Mutating a minibinder against a Pseudomonas chemotaxis protein

Target, a Pseudomonas chemotaxis protein or one domain of it: MTISGAALKAASASKSENSDIEDSGLPENIQSILKMIRAIKKKIAEVMAKLQAIMTNRSLSPEQARTQSMALQAEVAGLNASLTSANNSLNKALQESGASSESIVKAASLAMK

Starting binder, 75 residues: SREAILIFMMAQAQQQQEFQEQLLTILEEMLEEEEEEDDDDDEEFIEEIEEAIEQAEEEIESFKQARIILEELLS

The two are predicted to dock like this:
């Protein structure tokens, strides 16, 4: 797979925001799942804010507001399902690696941040 | 340890419950606004919002039940 310059720049910005995960000493697969969880949580917040903004957007027709609202609701549902799946993957990875209590607490702290 | 993972799973369920509660609040505000409008075309949208509210309430209850099960495993 070839990574474009834009993807590399976005990954670098994400890495700066995820330096605590990268400096955690946790296994690479755990770090990858934690970064995914953060991205999903950020997207959920963004979509929820968009959904709430529809109620105050007076430039939208009633049909535009309905259509956009329904799309955003579907997106939230999909993101919540993705978060459940990512959480399950994290828990499974922690169990399979035989993670110590210290590692689990560190992963939890990073996941909930 | 197993106990640490279970406590973490409880925190995960609580966090997802909180996301659903935020969504429920937004949907309830949308429903209230739509019910105040006198527009026959709103009935289908109102039903769609009510269905989404029901789904959010079911998710909230599911996460609450998950926490109850996890608490039993810790005891």
């Amino acid at each position: 797979m070839t990574i474009s310059g834009a993807a590399l720049k976005a990954a670098s910005a994400s890495k700066s925001e995820n330096s605590d995960i990268e400096d955690s000493g946790l296994p690479e697969n755990i770090q990858s799942i934690l970064k995914m969880i953060r991205a999903i949580k950020k997207k959920i917040a963004e979509v929820m804010a968009k959904l709430q903004a529809i109620m105050t957007n007076r430039s939208l027709s009633p049909e535009q507001a309905r259509t956009q609202s329904m799309a955003l609701q579907a997106e939230v549902a999909g993101l919540n399902a993705s978060l459940t799946s990512a959480n399950n993957s994290l828990n499974k990875a922690l169990q399979e690696s035989g993670a110590s209590s210290e590692s689990i607490v560190k992963a939890a702290s990073l996941a909930m941040k | 340890s197993r106990e640490a993972i279970l406590i973490f799973m409880m925190a995960q369920a609580q966090q997802q419950q909180e996301f659903q509660e935020q969504l429920l609040t937004i949907l309830e505000e949308m429903l209230e606004e739509e019910e105040e409008e006198d527009d026959d075309d709103d009935e289908e949208f109102i039903e769609e919002i009510e269905e989404a509210i029901e789904q959010a309430e079911e998710e909230i209850e599911s996460f609450k039940q998950a926490r109850i099960i996890l608490e039993e495993l810790l005891s």

The site runs along the target's helices. The binder's first helix sets I5 and F8 against a nonpolar patch around target L94, I104 and A108, passes the polar T84, N87 and N91, and continues over I44, M48, L51 and M55. Its second helix meets target R66, S69 and M70.

All structures and binding effects here come from computer modelling, with nothing measured. Each design mutates the reference, meaning the best binder so far, initially the starting sequence.

Problem: What happens with Q to H at position 15, in the first helix, and E to Q at position 48, in the second?

Solution: Predicted binding is much weaker. H15 keeps the contacts with target K41 and M112, while the uncharged Q48 stays against target M70 but loses the salt bridge to R66. Binder Q16 also loses a hydrogen bond to the backbone of target N80. Neither mutation can be singled out.

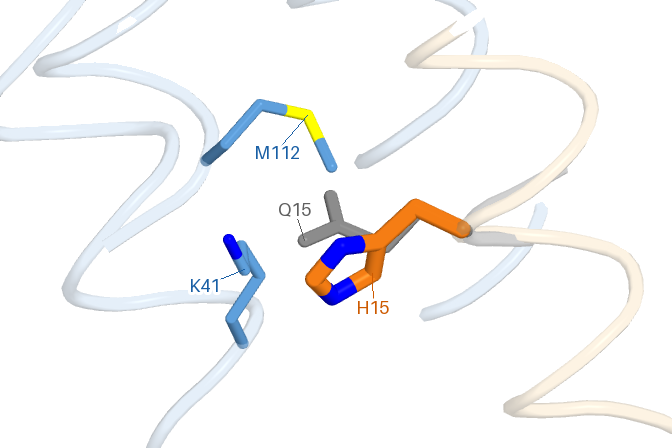
Q to H at position 15 beside target K41 and M112, with the old side chain gray, the new one orange and target residues blue. The close-ups each come from a single predicted structure, whose polar contacts are dashed; the text goes by what most predictions agree on, which may be fewer bonds.

Problem: What about F to G at position 8 with E to W at position 44?

Solution: Predicted affinity decreases sharply, and the binder cannot be placed reliably. F8 covered target L90, L94, A108, A111 and M112, and second-helix E44 formed a salt bridge with target R66. Removing the first side chain entirely, or the second's charge, could be responsible.

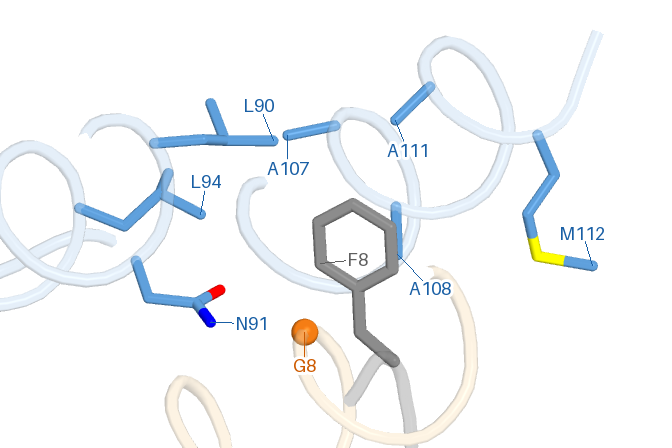
F to G at position 8, with target L90, L94, A108 and M112.

Problem: How do M to W at position 30 and F to L at position 45 fare together?

Solution: Predicted binding is weaker. On the first helix, the bulkier W30 keeps target M55 but trades L51 for I54 and S69. On the second, L45 keeps target R66 and gains A65 but loses S69 and M70. Either rearrangement may worsen the fit.

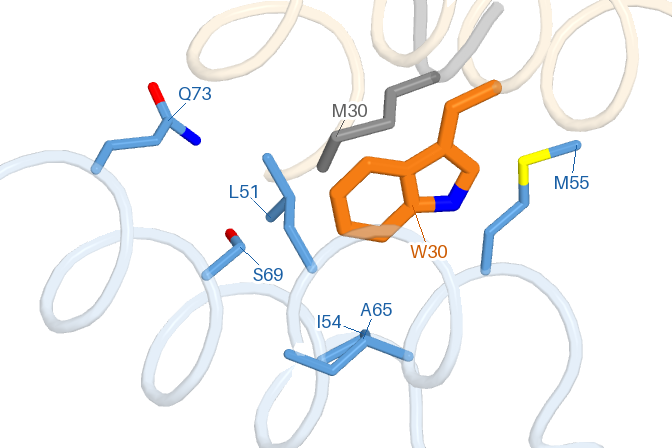
M to W at position 30, with target L51, I54, M55 and S69.

Problem: What follows from I to V at position 5 and M to F at position 9?

Solution: Predicted affinity decreases greatly, and no dependable binding arrangement emerges. I5 rested against target L94, Q95 and I104, whereas M9 only grazed target N91. Valine may be too short, or the new ring awkward to accommodate.

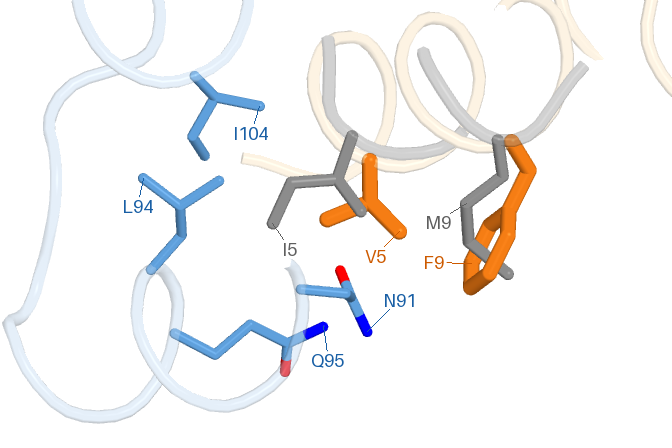
I to V at position 5 and M to F at position 9, with target N91, L94, Q95 and I104.

Problem: What does E to D at position 48 do?

Solution: Predicted binding is about the same, and the reference stays. The shorter acid preserves both the salt bridge to target R66 and the contact with M70, which probably explains the tolerance.

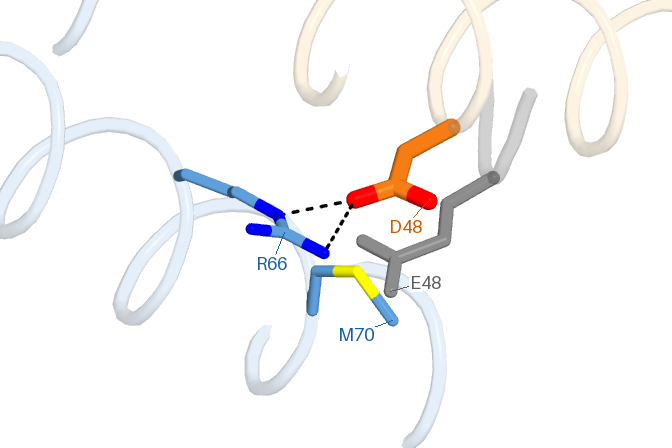
E to D at position 48, with target R66 and M70.

Problem: And L to F at position 23, in the first helix?

Solution: Predicted affinity hardly changes, so the mutation is not kept. The binder shifts, however: L23 lay against target M48, while F23 meets target L90, A108, A111 and M112, the patch binder F8 occupies in the reference. Similar outcomes can conceal different interfaces.

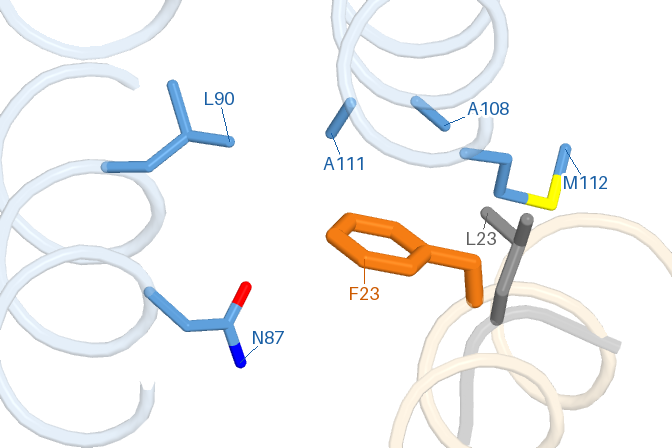
L to F at position 23 near target L90, A108 and M112, with the old binder overlaid on the new pose.

Problem: What comes of V replacing the ring in an F to V mutation at position 45?

Solution: Predicted binding is far weaker, with the binder's placement left uncertain. F45 spanned target R66, S69 and M70, a surface that small, branched valine probably cannot cover.

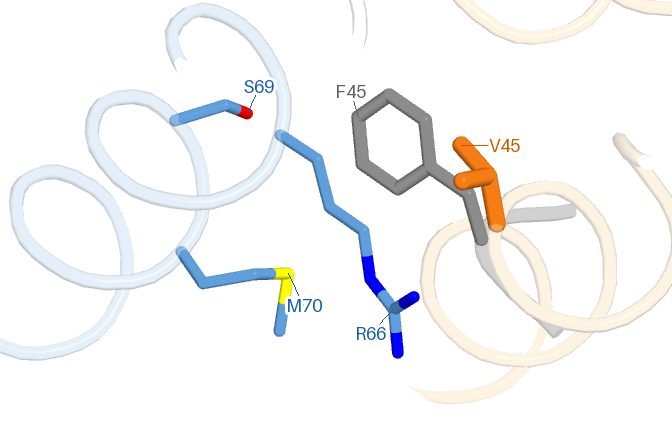
F to V at position 45, overlaid on the earlier pose beside target R66, S69 and M70.

Problem: What about F to I at position 45 with E to D at position 48?

Solution: Predicted affinity decreases steeply. The binder docks differently: both residues leave target R66 and M70, with I45 meeting target E102 and V105, and D48 just brushing the latter. Since D48 alone is tolerated, losing the aromatic ring is the likelier cause.

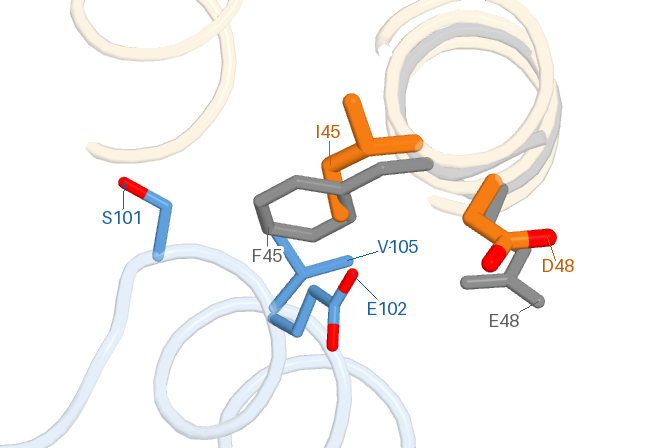
F to I at position 45 and E to D at position 48 near target E102 and V105, with the old binder overlaid on the new pose.

Problem: How do Q to S at position 12 and E to L at position 29 affect the first helix's binding?

Solution: It is predicted to be weaker. Q12 touched target N87 and hydrogen-bonded to N91, a bond the shorter serine loses. L29 retains the contact with target M55. Reduced reach at position 12 is a plausible cause, though not isolated.

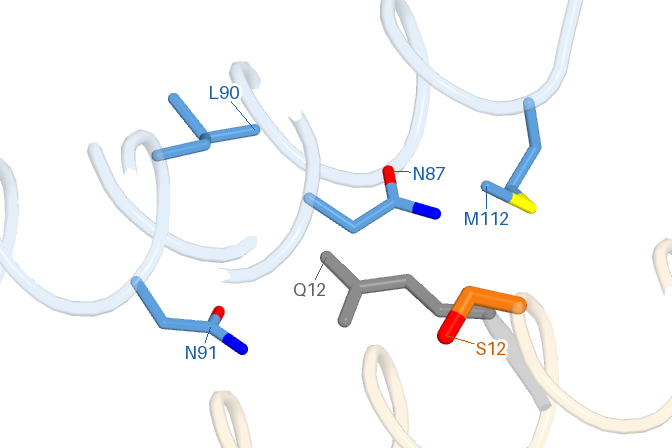
Q to S at position 12, with target N87, N91 and M112.

Problem: What does Q to F at position 15 do?

Solution: Predicted binding becomes much weaker. The ring keeps target K41 but exchanges M112 for L83, and the start of the helix loses contacts with target S101 and Q95. A rigid, bulky side chain here may unsettle the helix's seating.

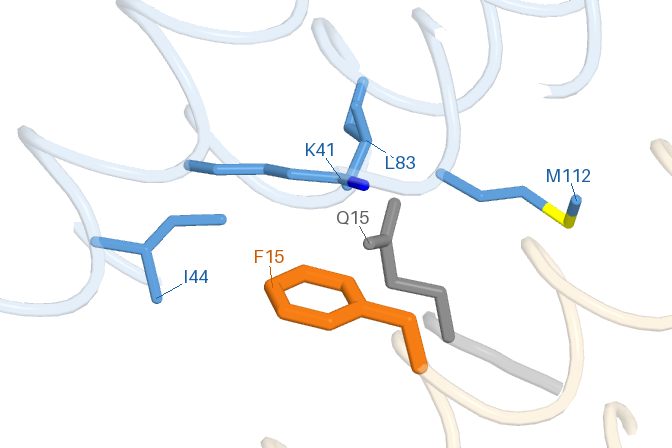
Q to F at position 15, with target K41, L83 and M112.

Problem: What happens with A to S at position 4 and E to Y at position 44?

Solution: Predicted affinity decreases. S4 hydrogen-bonds to target S101 and still touches I104, but Y44 gives up the salt bridge to target R66 and only skims M70. The lost charge pair may outweigh the new bond.

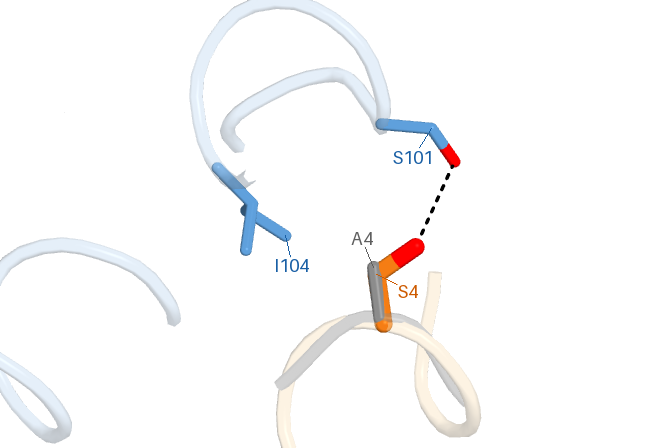
A to S at position 4, with target S101 and I104.

Problem: What about D to G at position 41, in the loop between the binder's helices?

Solution: Predicted binding is stronger, and this design becomes the reference. Neither residue touches the target consistently, but binder E34 gains a salt bridge to target R66, and binder D42 settles against that arginine. Binder Q12 also gains target M112, while binder L27 loses target Q73. Glycine's flexibility may let the acidic loop and its neighbours arrange themselves around the positive charge.

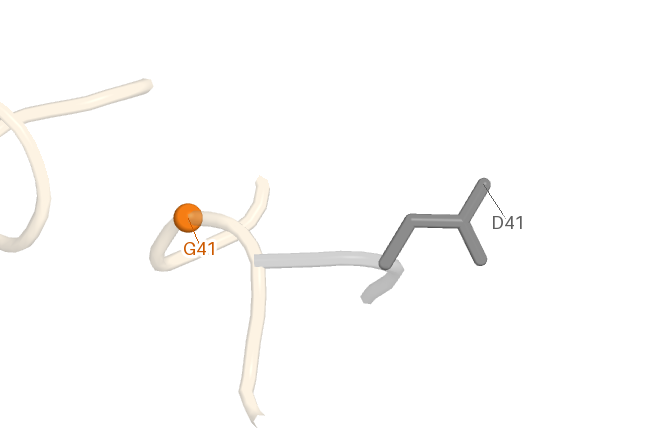
D to G at position 41, with the old binder overlaid on the new pose and no target residue near enough to draw.

Problem: With G41 in place, what follows from Q to N at position 20 and L to V at position 23?

Solution: Predicted affinity decreases greatly. Q20 grazed target N80, and L23 lay against target M48 and V76. Both replacements end up by target M112 in a different binding arrangement, perhaps because the shorter side chains no longer hold the middle of the helix in place.

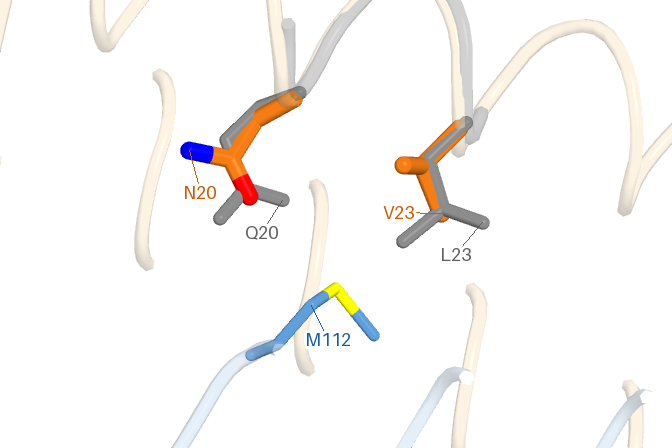
Q to N at position 20 and L to V at position 23 near target M112, with the old binder overlaid on the new pose.

Problem: How do F to W at position 8 and M to W at position 9 fare?

Solution: Predicted binding is far weaker. W8 gains target N91 but loses A111 and M112, W9 scarcely reaches the target, and binder Q12 loses its hydrogen bond to target N91. Two adjacent large rings may crowd this region.

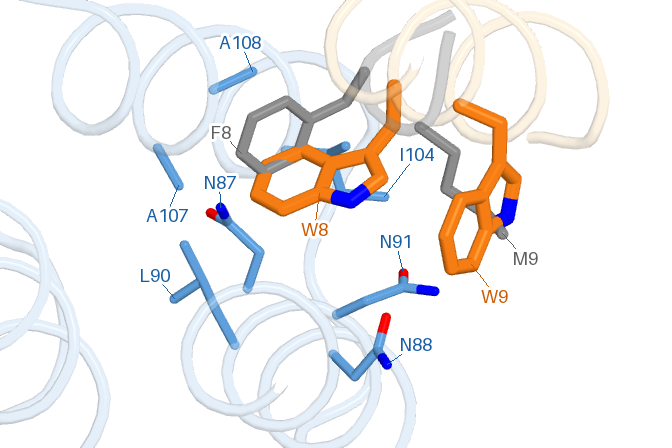
F to W at position 8 and M to W at position 9, with target N88, L90, N91 and A108.

Problem: How do F to L at position 8 and E to Q at position 33 fare?

Solution: Predicted affinity increases, and both mutations join G41 in the reference. Late in the first helix, Q33 hydrogen-bonds to the backbone of target M55, which E33 only brushed; an amide can donate such a bond, unlike a carboxylate. L8 retains only target A108, while binder A11 replaces Q12 against target M112. The contacts show no clear advantage for leucine, and neither mutation is tested alone.

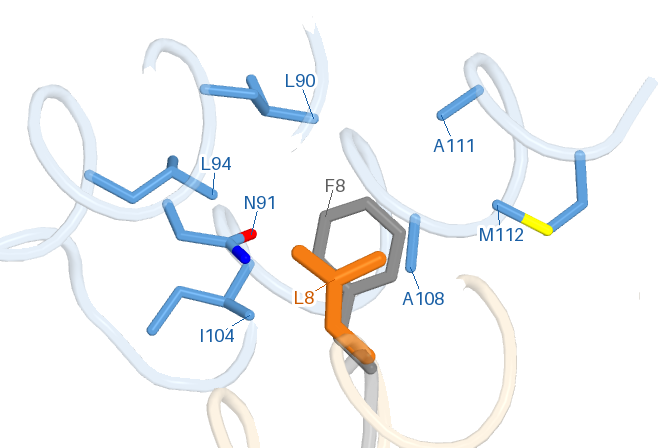
F to L at position 8, with target L90, L94, A108 and M112.

Problem: What does E to Q at position 29 do?

Solution: Predicted binding is essentially unchanged, and the reference stands. Both residues hydrogen-bond to target Q52 and lie against M55, suggesting that the charge is dispensable.

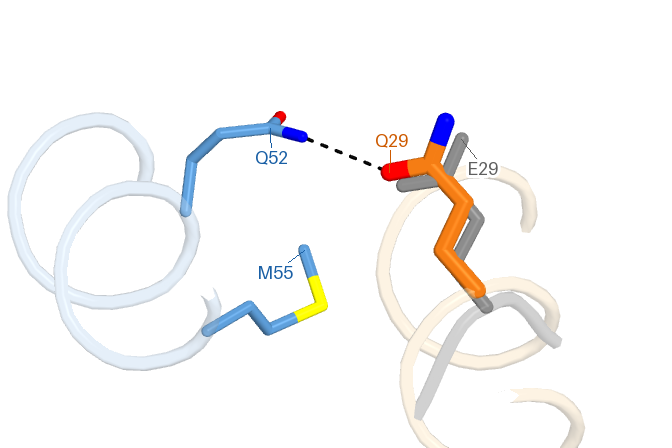
E to Q at position 29, with target Q52 and M55.

Problem: And E to K at position 48?

Solution: Predicted affinity holds about level, so E48 stays. In this reference it touches target M70 without the salt bridge to R66, and lysine keeps that contact, which may explain why reversing the charge matters little.

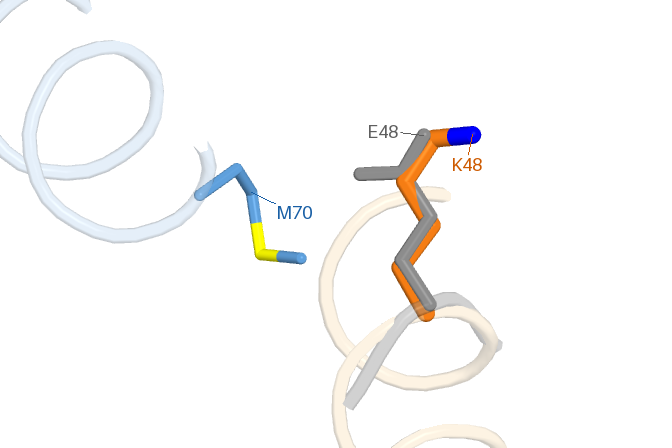
E to K at position 48, with target M70.

The best design combines F to L at position 8, E to Q at position 33 and D to G at position 41. Its predicted binding is much stronger than the starting binder's, and its interface is modelled with confidence.

Final binder: SREAILILMMAQAQQQQEFQEQLLTILEEMLEQEEEEDDDGDEEFIEEIEEAIEQAEEEIESFKQARIILEELLS

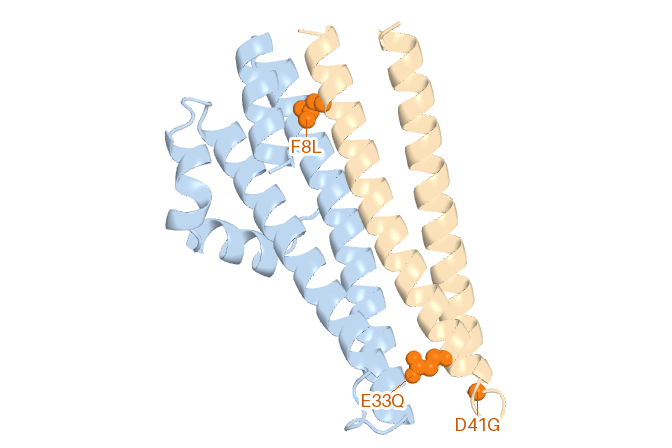
The final complex, with the target pale blue, the binder pale orange and the mutated side chains as orange spheres.

The predictions favor a long helix that matches this target's alternating chemistry. Nonpolar binder residues A4, I5, L8 and A11 cover the patch around target L94, I104, A108 and M112. Binder Q12 and Q16 supply amides for hydrogen bonds to target N80, T84, N87 and N91, with binder Q15 alongside. Hydrophobic F19, L23, I26 and M30 on the binder then cover target I44, M48, L51, M55, V76 and L83.

Further along, the favored binder has a hydrogen-bonding Q33, a flexible G41, an acidic E34 facing target R66, and an aromatic F45 across target R66, S69 and M70. Charge at binder positions 29 and 48 appears to matter little in this setting. The predictions argue most directly against a small aliphatic residue at position 45 and phenylalanine at 15. Paired mutations also suggest avoiding shorter side chains at 5, 12 and 23, glycine or tryptophan at 8, and aromatic replacements at 9 and 44.